Engineer: A binder here must cover aromatic and aliphatic side chains set among charged ones, without burying a charge that has no partner. The target is a Schlafen AlbA-2 domain-containing protein from Thermoplasmata: MDFGSENETRGFVSGMDELDAAVKMMTAMLNRFNKAEIYIGVGKDGKILDREFSEEDVSKVSERMGELINHMPQTAVSLERTEDGKGYIRISATGFETPYSFGSWFYVRRYRYVDRGGSKSVEWVENLTCGMKRHRSFSPVKRIILYSDTGTL

The starting minibinder, 92 residues long, is: SLREEIEEELEELKEALEEAKEEYEEWKKRNKNPDEQELVENYIYVAEESIEEAEELMEHFDVEEPEVKRFIYNILRFIERLLEHAFEALRQ

The two are predicted to dock like this:
Amino acid sequence: MDFGSENETRGFVSGMDELDAAVKMMTAMLNRFNKAEIYIGVGKDGKILDREFSEEDVSKVSERMGELINHMPQTAVSLERTEDGKGYIRISATGFETPYSFGSWFYVRRYRYVDRGGSKSVEWVENLTCGMKRHRSFSPVKRIILYSDTGTL
Amino acid sequence: SLREEIEEELEELKEALEEAKEEYEEWKKRNKNPDEQELVENYIYVAEESIEEAEELMEHFDVEEPEVKRFIYNILRFIERLLEHAFEALRQ
Repeated sequence: MDFGSENETRGFVSGMDELDAAVKMMTAMLNRFNKAEIYIGVGKDGKILDREFSEEDVSKVSERMGELINHMPQTAVSLERTEDGKGYIRISATGFETPYSFGSWFYVRRYRYVDRGGSKSVEWVENLTCGMKRHRSFSPVKRIILYSDTGTL
Repeated sequence: SLREEIEEELEELKEALEEAKEEYEEWKKRNKNPDEQELVENYIYVAEESIEEAEELMEHFDVEEPEVKRFIYNILRFIERLLEHAFEALRQ
């Protein structure tokens, strides 16, 4: 089964060991687009992975979201299966009561524009999740920490 | 024009941001809880960074493109909510 490509409101993580990254990505999507669709058990190429999931995992996703974010959006978390019986977990969220924090940080989705032969456009080249610091710095050099969608930088 | 409408809203948000910064400095005199200070300061800081992001997009992209327009308005709403939370905290 092919889930297509990641975009500004659709994200893929490989398994439950990336649950925190999935929740972070969800908050970033909500903060910019008010909606998110996250698939656990799907590779970055949009192909389902052969992972085992249970209803206990669904409960863990819901519980972990409540531990990590400042307040809950409208969510649906479900264990779903492809026609050939491979499982994945789908997180669907809608939220207009921004900001949504992840731990002590605020994360957002950003465009990265692409300059192709002197032409500029707004494109979603990478699904970037940016952390904005809760630091009391008024330094003239402001830092925005840019992450890949997996949260590894 | 759409550009002018967005620029007017950004100017209003900048004015609100400066008001929040001023109120934060007075509020800090009466609230010495470092966690509460950090939270309010973070609302203000993230709002300021988000205004700068919106301005950068306005400089480089055509706001009449639907994708750009949607993204900028979502940033504006995010800023508005951040400042609402900051002012709610500052009223204590």

Analyst: Every structure here is predicted, and every change in binding is computed from those structures rather than measured.

Engineer: The first step is E49Q/N74Q/F78L. In binder helix 2, E49 rests against target M132. In helix 3, N74 hydrogen-bonds to the backbone of target R32, and F78 nestles among target N31, R32, P99 and V108. Do these mutations undermine what the starting design does well?

Analyst: Yes, predicted binding falls sharply, and no reliable complex emerges. A lost charge, a longer amide or a missing ring could each contribute, but this step cannot separate them. The starting design remains the current lead.

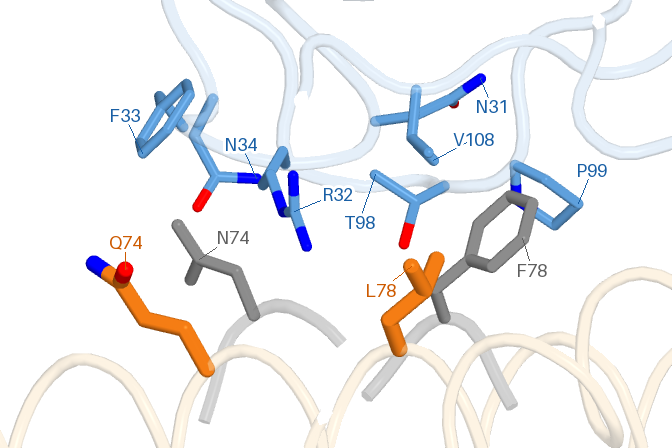
Binder mutations F78L and N74Q, with old side chains in gray, new ones in orange and target residues, including R32 and P99, in blue. These views use one predicted model apiece and draw its polar contacts as dashes; only those that persist from model to model count as bonds in the text.

Engineer: Take N74W alone, replacing the amide that bonds to target R32. Real talk, is that bad news for binding?

Analyst: Yes, modelled binding suffers badly, and the mutation is dropped. The binder's placement becomes uncertain, so I can only infer that a bulky indole cannot stand in for a small amide so close to the target backbone.

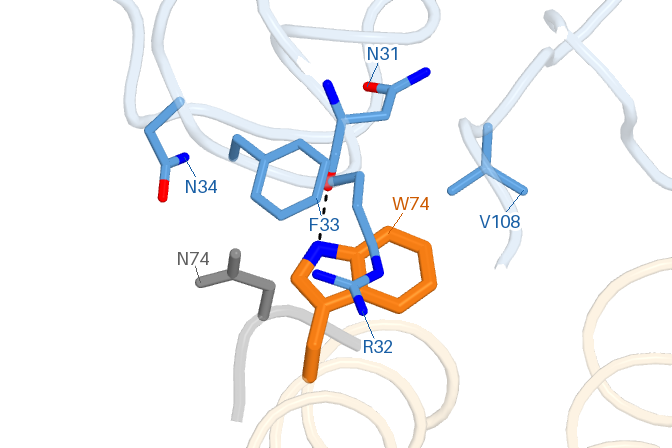
Binder N74W with target N31, R32, F33 and N34.

Engineer: F78R puts a charge where the ring meets target P99, V108 and their neighbours. Does this variant lose affinity?

Analyst: Yes, much of the predicted affinity is lost, so F78 stays. There is no trustworthy pose, but a largely nonpolar patch would probably not repay the cost of stripping water from arginine.

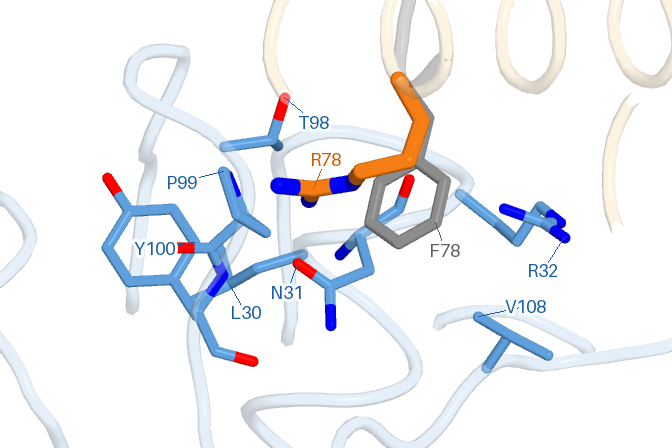
Binder F78R, laid onto the earlier design's pose, with target N31, R32, P99 and V108.

Engineer: Would F78K, with lysine replacing that same ring, be a stronger or a weaker candidate?

Analyst: Far weaker, the prediction suggests, and it is discarded too. Again the complex is unresolved. Both substitutions remove a flat hydrophobic face and add positive charge near target R32, and either effect could hurt.

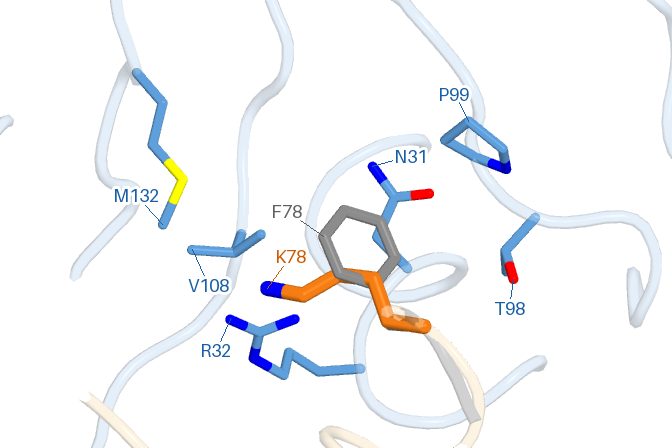
Binder F78K, laid onto the earlier design's pose, with target R32, P99 and V108.

Engineer: In helix 2, binder V46 touches target M132. Does V46M undermine the current lead?

Analyst: No, it keeps pace in the prediction, though it is not adopted. The binder shifts, bringing its M46 against target F106 and V108, and its N42 against target M132. The new packing seems to be an even trade.

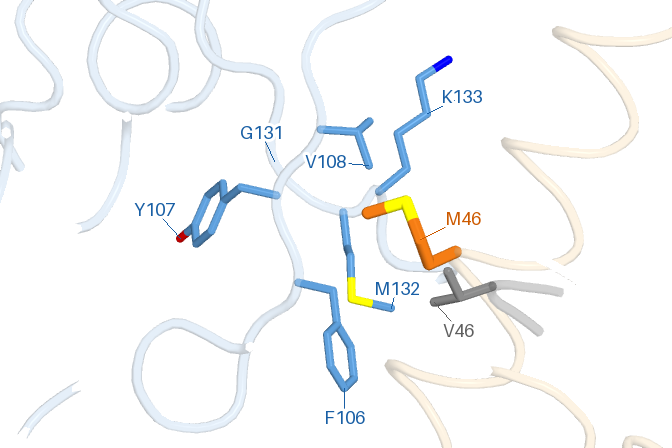
Binder V46M with target F106, V108 and M132.

Engineer: V46A instead trims the valine facing target M132 to a methyl group. Is that bad news?

Analyst: No, good news: predicted binding rises, and this becomes the current lead. Binder A46 only grazes target F106 and C130, so its own contacts hardly explain the gain. The pose moves, and perhaps a smaller side chain lets the helix settle better.

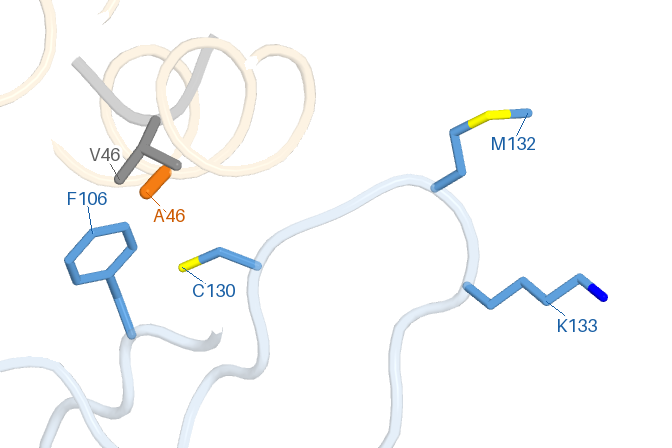
Binder V46A with target F106, C130 and M132.

Engineer: L57F/F78H changes a helix 2 leucine lying against target Y111, along with the ring now touching target N31, P99 and V108. Does this variant lose affinity?

Analyst: Yes, the computed loss is large, and neither mutation is kept. No dependable pose appears. The more polar histidine is a suspect, given the other results at binder position 78, but crowding from F57 is also possible.

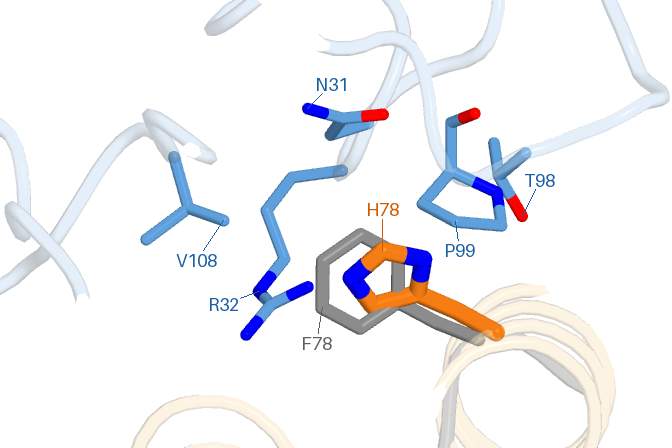
Binder F78H, laid onto the earlier design's pose, with target N31, P99 and V108.

Engineer: Next is F61L/V63P/H85F. In a binder loop, F61 contacts target Y113, while V63 has no consistent partner. In helix 3, H85 just brushes target P99. Stronger candidate or weaker?

Analyst: Stronger, by prediction, and all three join V46A in the current lead. In the shifted pose, binder L61 meets target V122, F85 sits on target P99, and A46 reaches target M132. Binder P63 still makes no lasting contact. Aromatic rings stack well against proline, so F85 plausibly helps, but no mutation is isolated here.

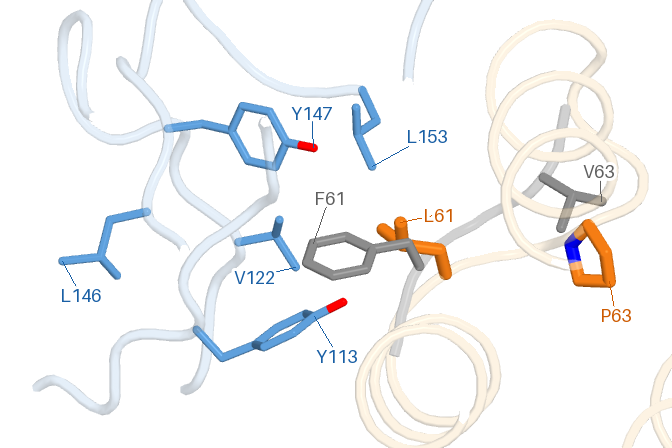
Binder F61L and V63P with target Y113, V122 and Y147.

Engineer: E49R/E53A removes two acids from helix 2, where E49 touches target M132 and E53 forms a salt bridge with target R32. Does that undermine the current lead?

Analyst: Yes, severely, in the modelled result, so the pair is dropped. The binder finds no convincing placement. Losing the salt bridge while adding positive charge near the target's arginines is a likely cause.

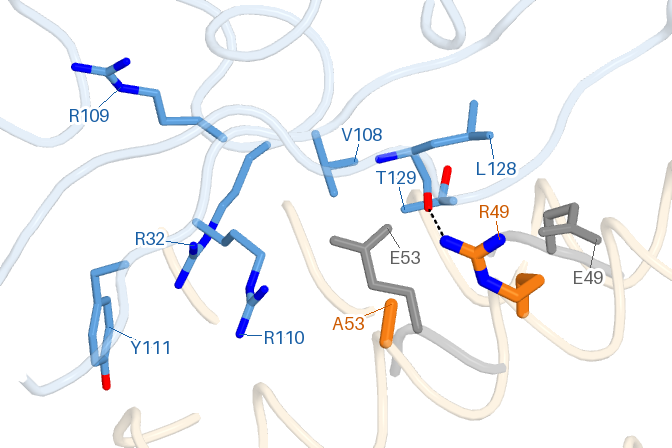
Binder E49R and E53A with target R32, R109 and R110.

Engineer: Binder E41, in helix 2, pairs its charge with target R134, and I75, in helix 3, leans on target R32. Is E41L/I75P bad news for binding?

Analyst: Yes, predicted binding suffers greatly, and the current lead stands. With no reliable structure, the cause is an inference: leucine cannot keep the salt bridge, and proline, lacking a backbone NH, may distort helix 3.

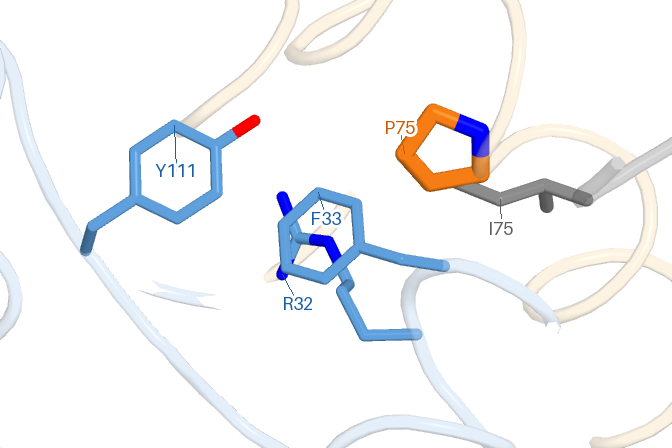
Binder I75P with target R32, F33 and Y111.

Engineer: Binder P34, in helix 2, has no regular contact with the target. Does the P34D variant lose affinity?

Analyst: No, computed affinity is about preserved, and the proline stays. Although the pose moves, D34 finds no steady partner either, which may be why the charge is tolerated.

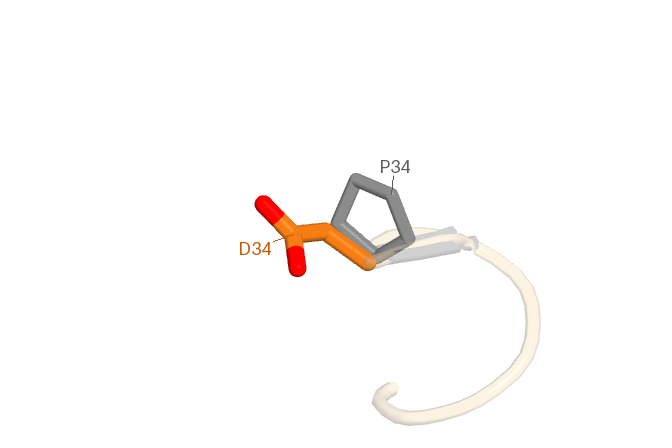
Binder P34D, with the old binder laid onto the new pose and no target residue close enough to draw.

Engineer: Binder Y43, also in helix 2, lies against target F106. Would Y43L be stronger or weaker?

Analyst: Much weaker, it seems from the prediction, and it is set aside. Leucine still touches target F106, but the binder shifts and its A46 loses target M132. The helix may be seated less well, though these contacts do not explain so large a drop.

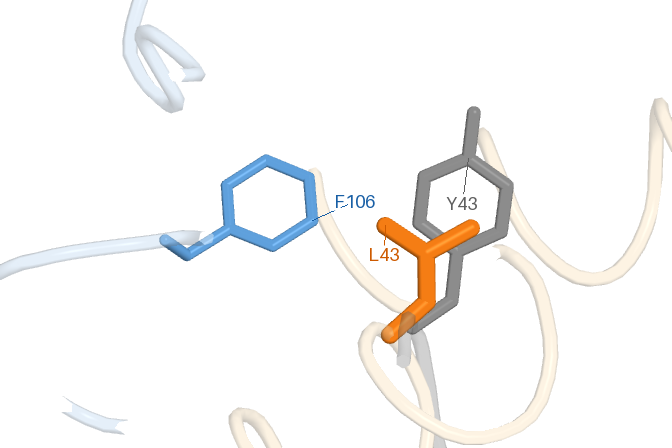
Binder Y43L with target F106.

Engineer: Consider S50D/F71I/N74L. In helix 2, S50 hydrogen-bonds to target R32. In helix 3, F71 contacts target R32, F33 and Y111, while N74 bonds to target N34 and the backbone of N31 and R32. Do these mutations undermine the current lead?

Analyst: Yes, expected binding is far poorer, and none is carried forward. The complex is too uncertain to read. All three alter the surroundings of target R32, and leucine cannot make the asparagine's hydrogen bonds, but the blame could be shared.

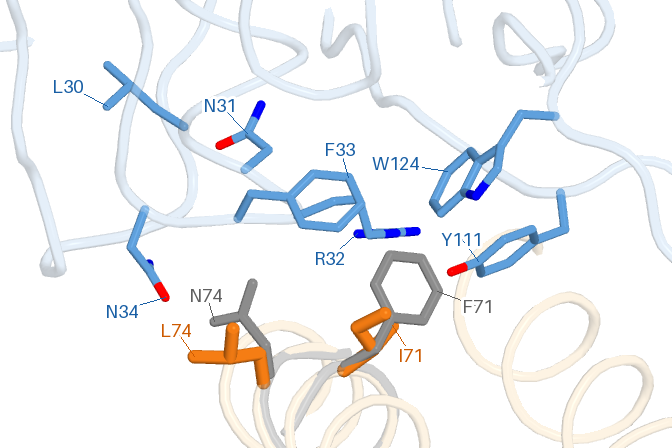
Binder N74L and F71I, laid onto the earlier design's pose, with target R32, F33, N34 and Y111.

Engineer: Y43A/E49D shortens two helix 2 side chains, the tyrosine on target F106 and the glutamate on target M132. Real talk, is that bad news?

Analyst: No, good news: predicted binding rises greatly, and both enter the current lead. Binder A43 still touches target F106, while D49 makes backbone-mediated hydrogen bonds with target R110 and G131. The pose changes, bringing binder E38 and L39 onto target S104, with a hydrogen bond from E38. In exchange, binder A46, S50 and L61 lose their respective contacts with target M132, R32 and V122.

Shorter side chains may let the helix reseat and reach new polar partners. The ring at binder position 43 is evidently dispensable in this combination, but neither mutation can claim the gain alone.

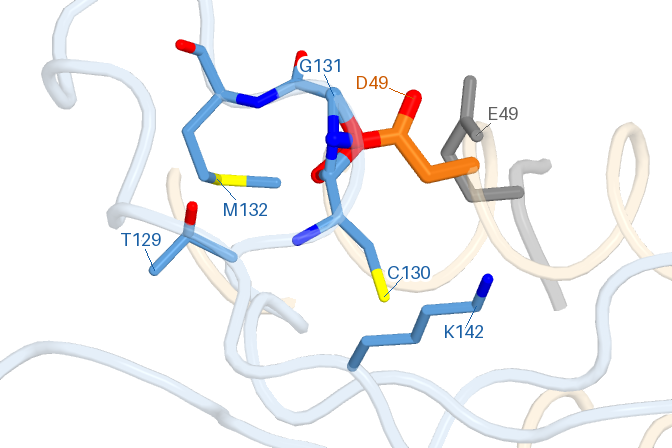
Binder E49D with target C130, G131 and M132.

Engineer: Binder Y45, in helix 2, only skims target C130 and M132. Does the Y45M variant lose affinity?

Analyst: No, predicted affinity is roughly preserved, and the current lead is unchanged. Binder M45 settles against target C130, while D49 loses its hydrogen bond with target R110. Those effects may cancel.

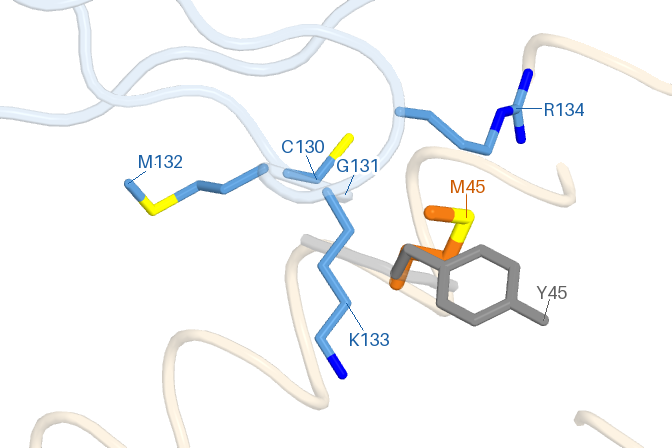
Binder Y45M with target C130, G131 and M132.

Engineer: Which design comes out best overall?

Analyst: The one carrying Y43A/V46A/E49D/F61L/V63P/H85F, which has a confidently modelled interface and is predicted to bind far better than the start: SLREEIEEELEELKEALEEAKEEYEEWKKRNKNPDEQELVENAIYAAEDSIEEAEELMEHLDPEEPEVKRFIYNILRFIERLLEFAFEALRQ

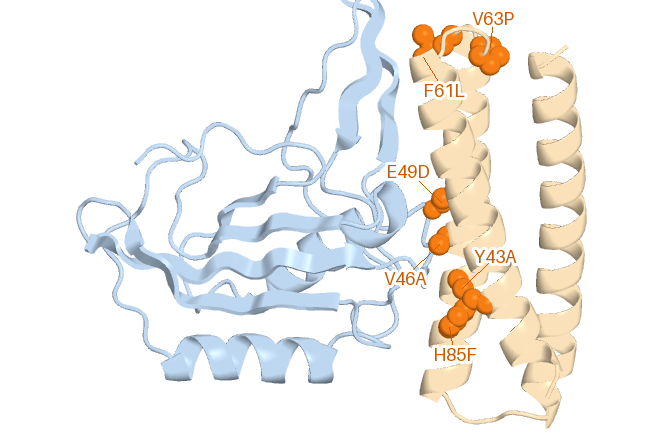
The final complex, with the target in pale blue, the binder in pale orange and side chains that differ from the start as orange spheres.

Engineer: So what does this target want from a binder?

Analyst: On helix 3, the predictions favor phenylalanine at 78, against target N31, P99 and V108, and the compact, polar N74 beside target R32 and Y111. Single mutations support both choices. Binder L82 and F85 add hydrophobic cover over target P99 and F106, F71 and I75 cover target Y111, and R81 hydrogen-bonds to target T98, though their separate contributions are untested.

On helix 2, they favor alanine at 46, and alanine at 43 together with aspartate at 49. Acids supply polar anchors, with binder E38 at target S104, D49 at target R110 and G131, and E53 at target R32. Binder positions 34 and 45 each tolerate the substitution tried.

The predictions argue against positive charge at binder position 78, tryptophan at 74 and leucine at 43. Less certainly, since the evidence comes from combined mutations, they also disfavor proline at 75 and removing the acids at 49 and 53.